# Fitting a minibinder to a bacterial MarR family regulator

This site on a bacterial MarR family transcriptional regulator mixes aromatic side chains with arginines and lysines. A binder has to cover the greasy rings while leaving the charged groups with water or a polar partner.

Target sequence: MPKDDDILLDLNQFFPYQLSILAQQVTEFIAKIYEKHGLTRTDWRVLAAVGFHGEISARDICKFTRLEKMPVSRAIAKLIRAGLLLQHPGSLDRRTNVLNLTSEGAKVHQHIIPLVKAQEERLLEGLSTQEREQLKALTVKLGQQLEVATK

Starting binder, 76 residues: SLEAIIARFSDDELQALVRALVRAGYNMSGSYATSGVLQARIRALRDSKDPAAIARRKRLKDMLDELAPSFFRGFP

Computed backbone of the complex, before any changes:
């Protein structure tokens, strides 16, 4: 048997590649919801971070979401232009600028959340209750093993 | 509702809940309900100049800061 065939990766059988492709497909499937509202994934995550936190700086948005400064800055500017965010001095530290949702921004945020939850249910519809529980358990188990194995 | 139940918690009970949510990882319903209660309490204390109210507002804000990163790591 030729030994050279043993070193070739078949990406369709390579779990990290398969997992990466599935993650992208899931992300795109969920993104259809907020894209209908003219929001990129970055726009949506920024809007949601402000809605979740109530008052938050751009620096803390980057920290909590792990998004980079330039995409966050562009999303903030877009969302302010669209009337969904406003920027002002912080209530605890007036030297730091913070963001809040406008009333329209709060409406958009509250409207999209249940639609994203429903889209997650649609994602999982093809799986039995047992398969969903197994998938969740295996995902957690692998994640925990990786946390222990890495510093 | 879940938020109405959580709204009855003391600040110490809220802190314990925040730590439990962080430890459990992703829980959208629990995290949003807890955040809603924290935000409402912070908002109620926003204009007070009483030192105890200022300290309480800061503690509540610290709870939000503790909760947010673990929630947003998995957020779609």
């Amino acid at each position: 048997m030729p030994k050279d065939d043993d070193i070739l990766l078949d990406l369709n059988q390579f779990f990290p590649y398969q997992l990466s492709i599935l993650a992208q497909q899931v992300t795109e499937f969920i993104a259809k919801i907020y894209e209908k509202h003219g929001l990129t994934r970055t726009d949506w995550r920024v809007l949601a971070a402000v809605g979740f936190h109530g008052e938050i700086s751009a620096r803390d948005i980057c920290k909590f979401t792990r998004l980079e400064k330039m995409p966050v800055s562009r999303a903030i500017a877009k969302l302010i232009r669209a009337g969904l965010l406003l920027q002002h001095p912080g209530s605890l530290d007036r030297r730091t600028n913070v963001l809040n949702l406008t009333s329209e921004g709060a409406k958009v945020h509250q409207h999209i959340i249940p639609l994203v939850k429903a889209q997650e249910e649609r994602l999982l519809e093809g799986l039995s209750t047992q398969e969903r529980e197994q998938l969740k358990a295996l995902t957690v188990k692998l994640g925990q093993q990786l946390e222990v194995a890495t510093k | 509702s879940l938020e109405a139940i959580i709204a009855r918690f003391s600040d110490d009970e809220l802190q314990a809940l925040v730590r439990a949510l962080v430890r459990a990882g992703y829980n959208m319903s629990g995290s949003y309900a807890t955040s809603g209660v924290l935000q409402a309490r912070i908002r109620a204390l926003r204009d007070s100049k009483d030192p105890a109210a200022i300290a309480r507002r800061k503690r509540l804000k610290d709870m939000l800061d503790e909760l947010a990163p673990s929630f947003f790591r998995g957020f779609p």

The binder meets the target through its third and fourth helices and its C-terminal tail. All structures here are computed, and every statement about binding is a prediction drawn from a modelled interface, not a measurement. Each step modifies the current lead, initially the starting binder, and is compared with it.

## The binder's fourth helix near target Leu92

Step 1 changes Arg57 to Met, and computed binding goes down sharply. In the fourth helix, arginine rests against the target's loop residue Leu92. Methionine keeps a flexible chain without the charge, but the model no longer places the binder reliably.

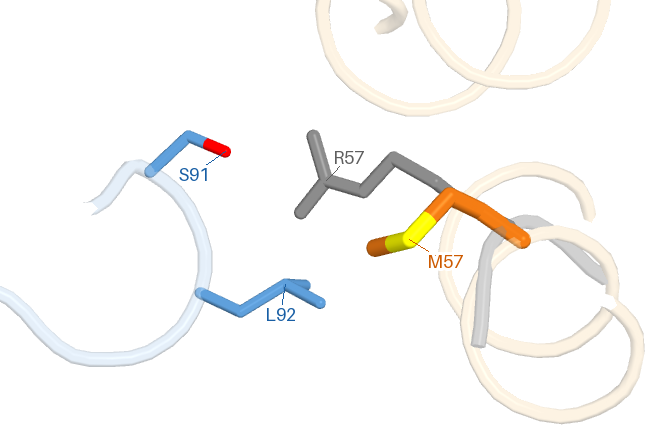
Arg57 to Met near target Ser91 and Leu92, overlaid on the earlier pose, with the old side chain gray, the new one orange and target residues blue. Throughout, dashed lines are the polar contacts of just the one model drawn; the discussion ignores those that don't recur across predictions.

Step 2, Arg57 to Tyr, is predicted to be severely damaging. A ring might seem a good partner for the target's leucine, yet no dependable complex emerges. Arginine may supply more than nonpolar contact.

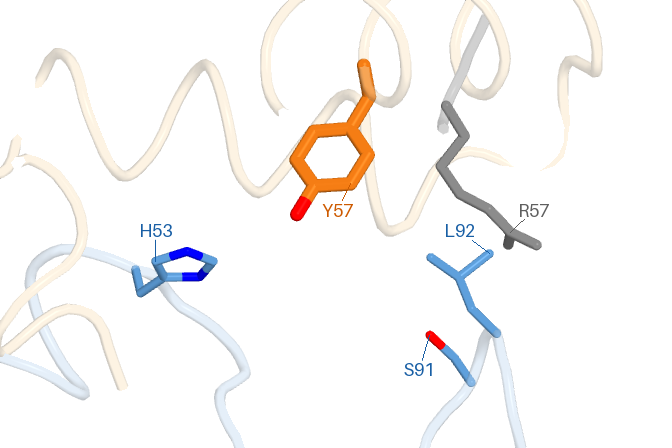
Arg57 to Tyr, overlaid on the earlier pose, with target His53, Ser91 and Leu92.

Step 3 combines Ser29 to Asp with Lys61 to Asn, and predicted affinity is far lower. Ser29, in the third helix, had hydrogen-bonded to target Lys117, while Lys61, in the fourth, lay against target His53 and Leu92. The binder's placement becomes uncertain, and neither change can be singled out.

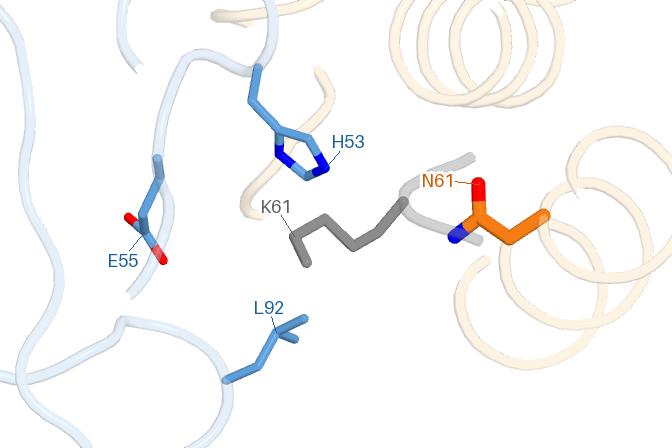
Lys61 to Asn, overlaid on the earlier pose, with target His53, Glu55 and Leu92.

## The third helix along target Phe52

Step 4 changes Ser35 to His and Arg46 to Ala, both in the third helix. The modelled interaction gets much weaker. Ser35 had touched target Phe52 and hydrogen-bonded to its backbone, whereas Arg46 had no consistent partner. Histidine may be too bulky there, but the variant has no trustworthy pose and the changes are not tested separately.

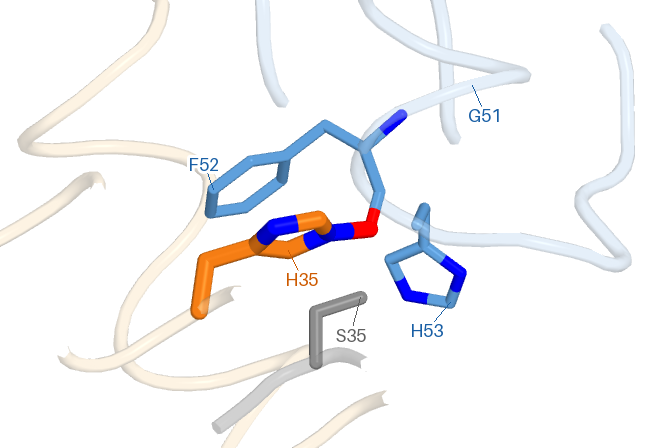
Ser35 to His with target Gly51, Phe52 and His53.

In step 5, Ser31 to Phe is predicted to be tolerated, without gain. Serine sat against target Phe52, which the new ring only grazes. Binder Phe72 gains contact with target Phe64, but other contacts fall away, including the hydrogen bond from binder Asp65 to target His53. The current lead stays.

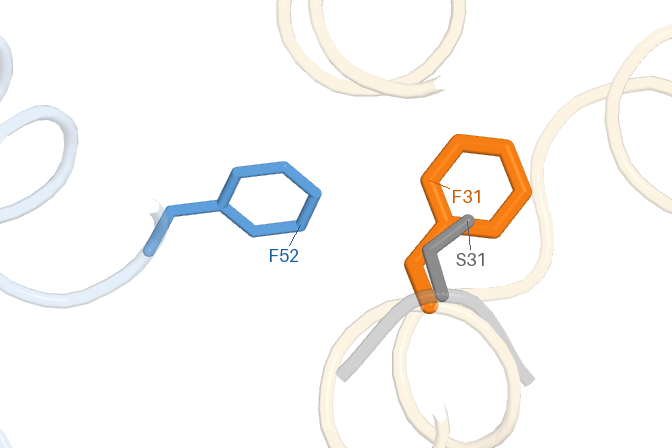
Ser31 to Phe beside target Phe52.

## The fourth helix across target His53 and Phe64

Step 6 changes Pro69 to Glu, and computed binding goes up. Both residues lean on target Phe64. Elsewhere, binder Arg46 reaches target Ser91 and binder Lys61 leaves target His53. These shifts do not clearly explain the gain; glutamate may suit the helix better than proline, or the basic surface nearby. This variant becomes the current lead.

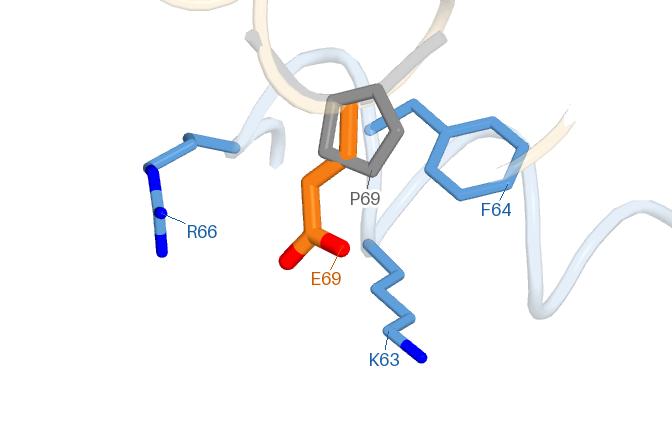
Pro69 to Glu with target Lys63, Phe64 and Arg66.

Step 7 pairs Leu64 to Ser with Leu67 to Phe, and the variant is predicted to bind worse. Ser64 replaces packing against target His53 with a hydrogen bond, while Phe67 keeps the contact with target Phe52. Binder Glu69 gains a salt bridge to target Arg66, but binder Ser31 and Gln39 lose their links to Phe52. The added polar bonds apparently do not make up for the disturbed fit.

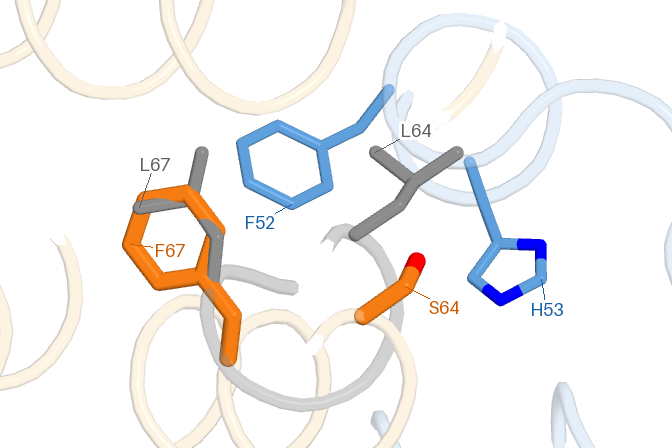
Leu64 to Ser and Leu67 to Phe with target Phe52 and His53.

With Glu69 to Asp in step 8, predicted affinity is about the same. The shorter acid still touches target Phe64 and adds a salt bridge and a backbone hydrogen bond with target Arg66. Such exposed pairs compete with water, which may limit their value. Glu69 is kept.

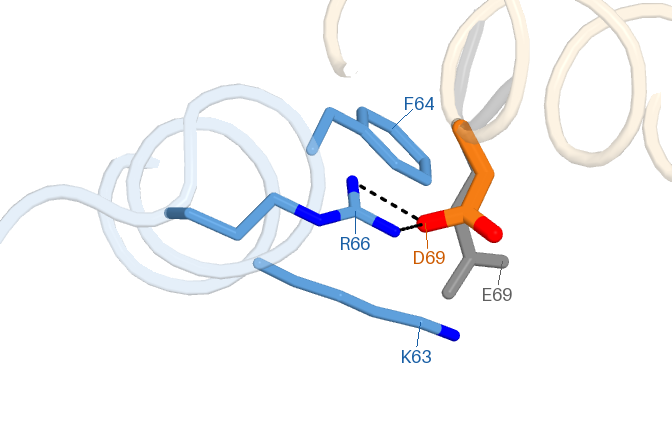
Glu69 to Asp with target Lys63, Phe64 and Arg66.

## The third helix near target Lys117 and Phe52

Step 9 makes Ser29 to Asp alone, and computed binding holds level. The hydrogen bond to target Lys117 becomes a salt bridge, and the current lead keeps serine. The loss in step 3 therefore more likely came from Asn61 or the combination, although that design also had Pro69.

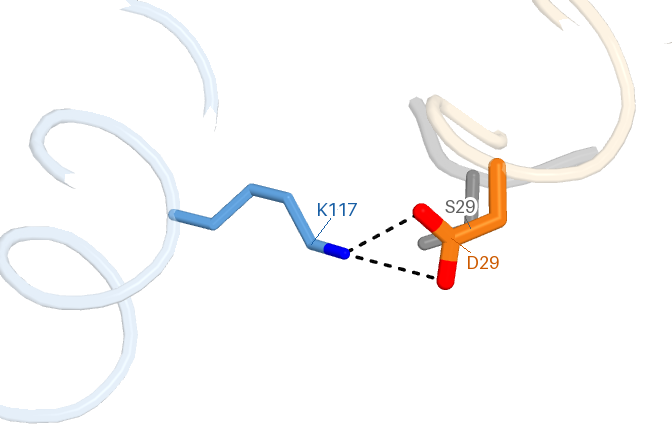
Ser29 to Asp beside target Lys117.

Step 10 repeats Ser31 to Phe, now alongside Glu69, and the modelled interaction gets weaker. The ring lies against target Phe52, as serine did, so the contacts do not explain the drop. In neither background does this extra bulk help.

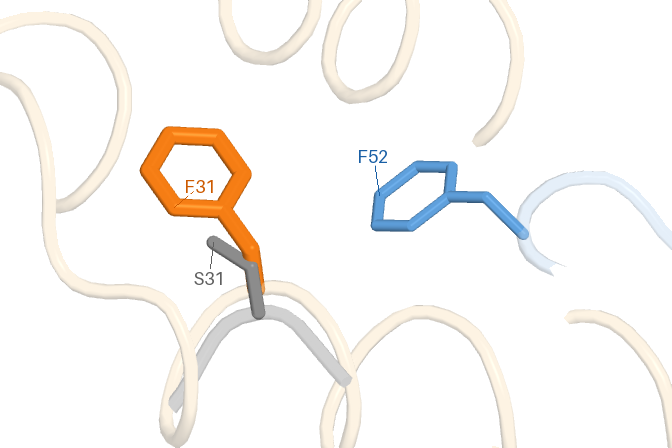
Ser31 to Phe with target Phe52.

In step 11, Met28 to Ile is predicted to be neutral. Either third-helix residue rests on target Lys117, suggesting that the lysine's hydrocarbon stretch accepts different nonpolar shapes. Met28 stays.

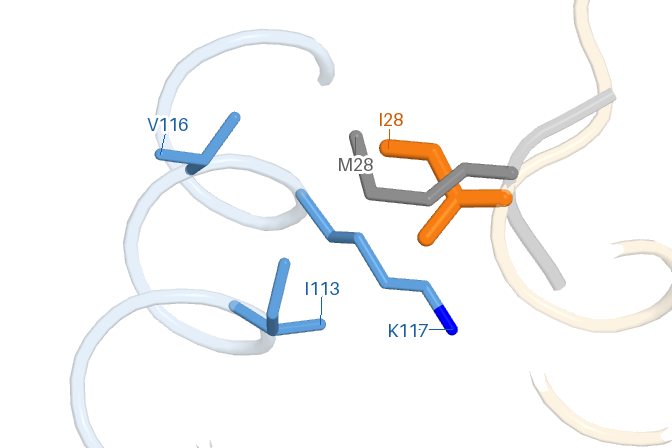
Met28 to Ile with target Ile113, Val116 and Lys117.

## Around the target's Phe52 and Leu92, and the binder's tail

Step 12 changes Arg57 to Phe, and the variant is predicted to bind far worse. The contact with target Leu92 gives way to an unresolved pose, as with methionine and tyrosine. All three replacements remove the positive charge, which may matter to docking or to the binder's own fold; the Leu92 contact alone does not explain it.

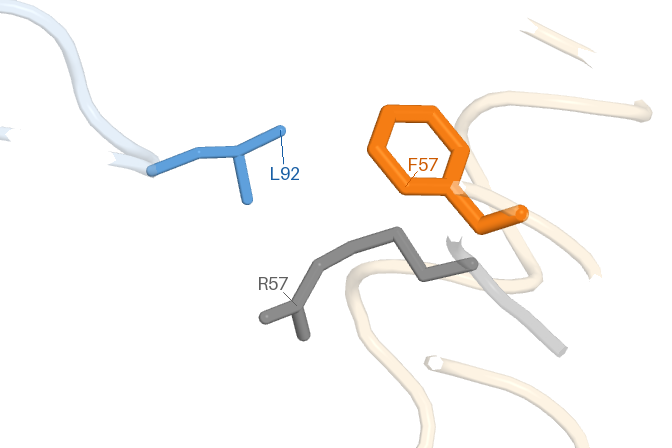
Arg57 to Phe, overlaid on the earlier pose, beside target Leu92.

Step 13 joins Asp65 to Glu with Glu69 to Lys, and computed binding goes down. Both positions still touch target Phe64, but Glu65 loses the hydrogen bond to target His53 and comes close to target Asp60, another acid. Lys69 brings positive charge to an already basic region. Either mismatch could contribute.

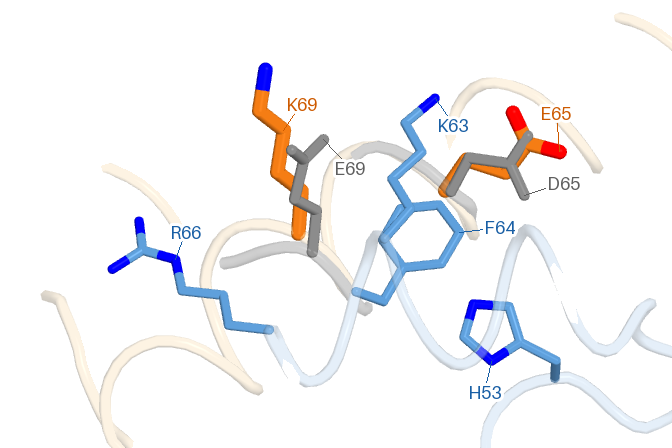
Asp65 to Glu and Glu69 to Lys with target His53, Lys63, Phe64 and Arg66.

Step 14, Gln39 to Thr, leaves predicted affinity essentially unchanged. From the third helix, glutamine hydrogen-bonded to the backbone of target Gly51 and Phe52 and lay against His53. The shorter threonine only brushes Phe52 and His53, so those bonds seem dispensable. The current lead retains Gln39.

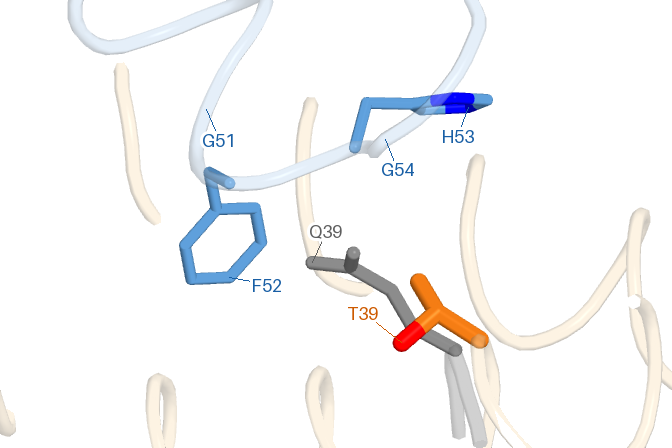
Gln39 to Thr with target Gly51, Phe52, His53 and Gly54.

Step 15 changes Met28 to Glu and, in the tail, Phe75 to Trp. Together they are predicted to be damaging. Glu28 rests on target Lys117 without forming a salt bridge. Trp75 keeps target Trp44 but trades Ala48 for packing on Arg45, while binder Phe72 loses its backbone hydrogen bond to Arg45 and binder Pro76 leaves target Ile30. The larger ring may displace the tail, though Glu28 could share the cost.

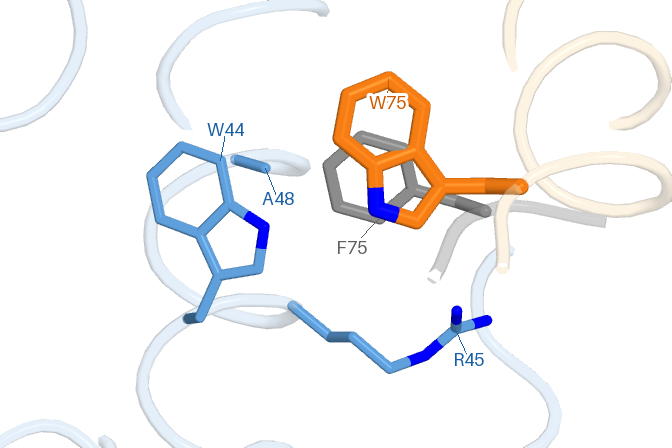
Phe75 to Trp with target Trp44, Arg45 and Ala48.

Step 16 couples Asp65 to Asn with Leu67 to Met, and the modelled interaction gets weaker. Asn65 preserves the hydrogen bond to target His53 and the contact with Phe64, and Met67 still meets target Phe52. Only binder Arg46's contact with target Ser91 disappears. Lost charge or methionine's flexibility might matter, but the contacts reveal little.

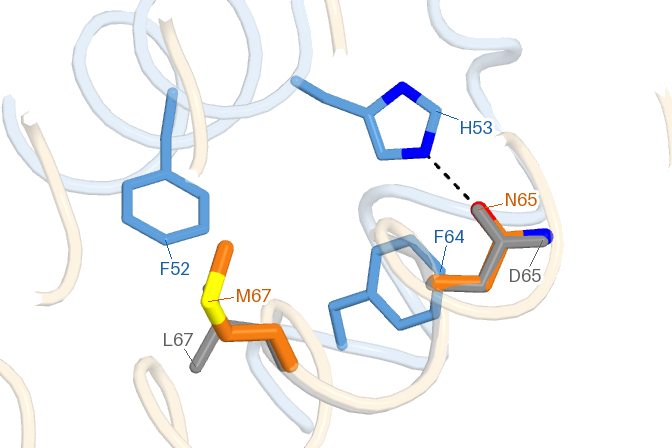
Asp65 to Asn and Leu67 to Met with target Phe52, His53 and Phe64.

In step 17, Lys61 to Ile is predicted to be tolerated. Lysine touched target Leu92, while isoleucine finds no lasting partner, so that contact appears to contribute little. Lys61 remains.

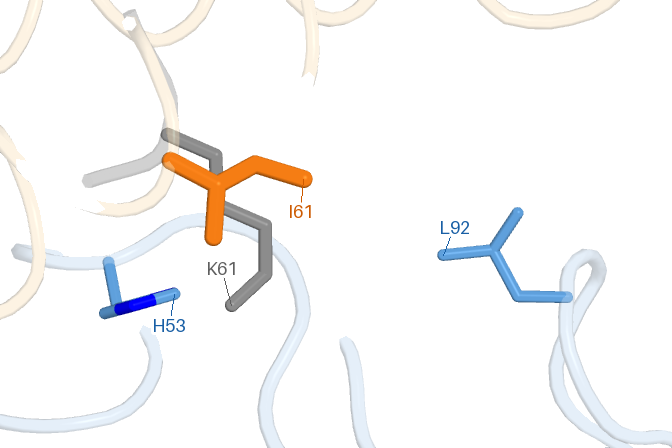
Lys61 to Ile with target His53 and Leu92.

## The surface around target Phe52 and Phe64

Step 18 changes Ser31 to Ala and Glu69 to Phe, and predicted affinity is higher. Ala31 keeps the contact with target Phe52. Where glutamate touched only target Phe64, Phe69 also spreads over Lys63 and Arg66, with a backbone hydrogen bond to the latter. Binder Phe72 now reaches target Phe64, and binder Pro76 forms a backbone hydrogen bond with target Tyr34. An aromatic ring plausibly suits both the neighboring ring and the long basic side chains, but its share cannot be separated from that of Ala31. Both changes enter the current lead.

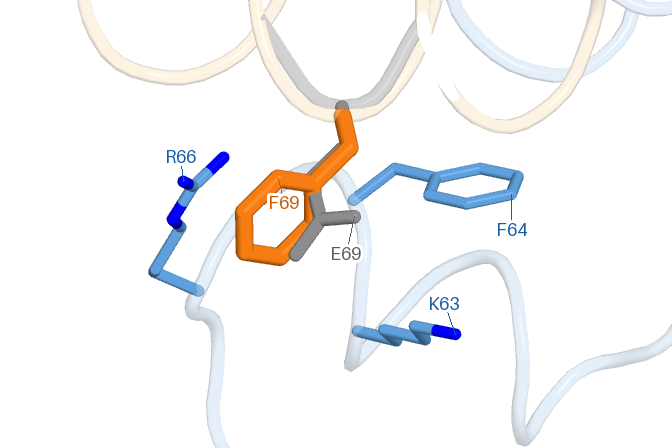
Glu69 to Phe with target Lys63, Phe64 and Arg66.

Step 19 changes Phe72 to Asn, and computed binding falls steeply. This fourth-helix ring lay among target Ala48, Ala49, Phe52, Phe64 and Thr65. Asparagine keeps the backbone hydrogen bond to target Arg45 but loses Ala48 and Thr65. Despite new backbone bonds nearby, binder Met28 and Ser29 let go of target Lys117, and binder Tyr32 loses its hydrogen bond to target His109. A small polar group probably underfills this hollow and lets the binder shift. Phe72 stays.

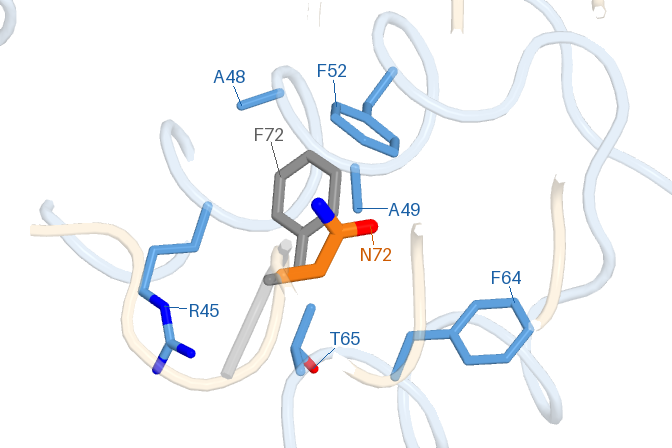
Phe72 to Asn with target Arg45, Ala48, Ala49, Phe52, Phe64 and Thr65.

## What this target wants from a binder

The best design comes from step 18 and differs from the start by Ser31 to Ala and Pro69 to Phe. It is predicted to bind far better than the start, with a confidently modelled interface.

Final sequence: SLEAIIARFSDDELQALVRALVRAGYNMSGAYATSGVLQARIRALRDSKDPAAIARRKRLKDMLDELAFSFFRGFP

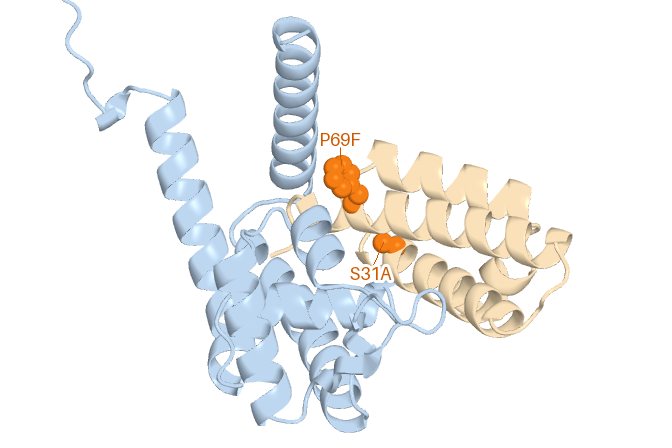
The final complex, with the target pale blue, the binder pale orange and side chains that differ from the start as orange spheres.

The predictions favor a nonpolar core around target Phe52 and Phe64, with a large ring at binder position 72. Binder Tyr32, Leu67, Ala68 and Phe71 help enclose Phe52, and Phe75 covers target Trp44 and Ala48. They favor a small residue at binder position 31 and, alongside alanine there, phenylalanine at 69, where either acid is also preferable to the starting proline.

They also favor keeping binder Arg57 and, on the less certain evidence of paired changes, Ser35, Leu64, Asp65, Leu67 and Phe75. Binder positions 28, 29, 39 and 61 each accept a substitution with little predicted effect, although the pairs containing Glu28 or Asn61 fare worse.

The models argue against a hydrophobic replacement at 57, a small polar residue at 72 and extra bulk at 31. Added salt bridges bring no predicted gain in these designs, so close nonpolar packing looks the better priority.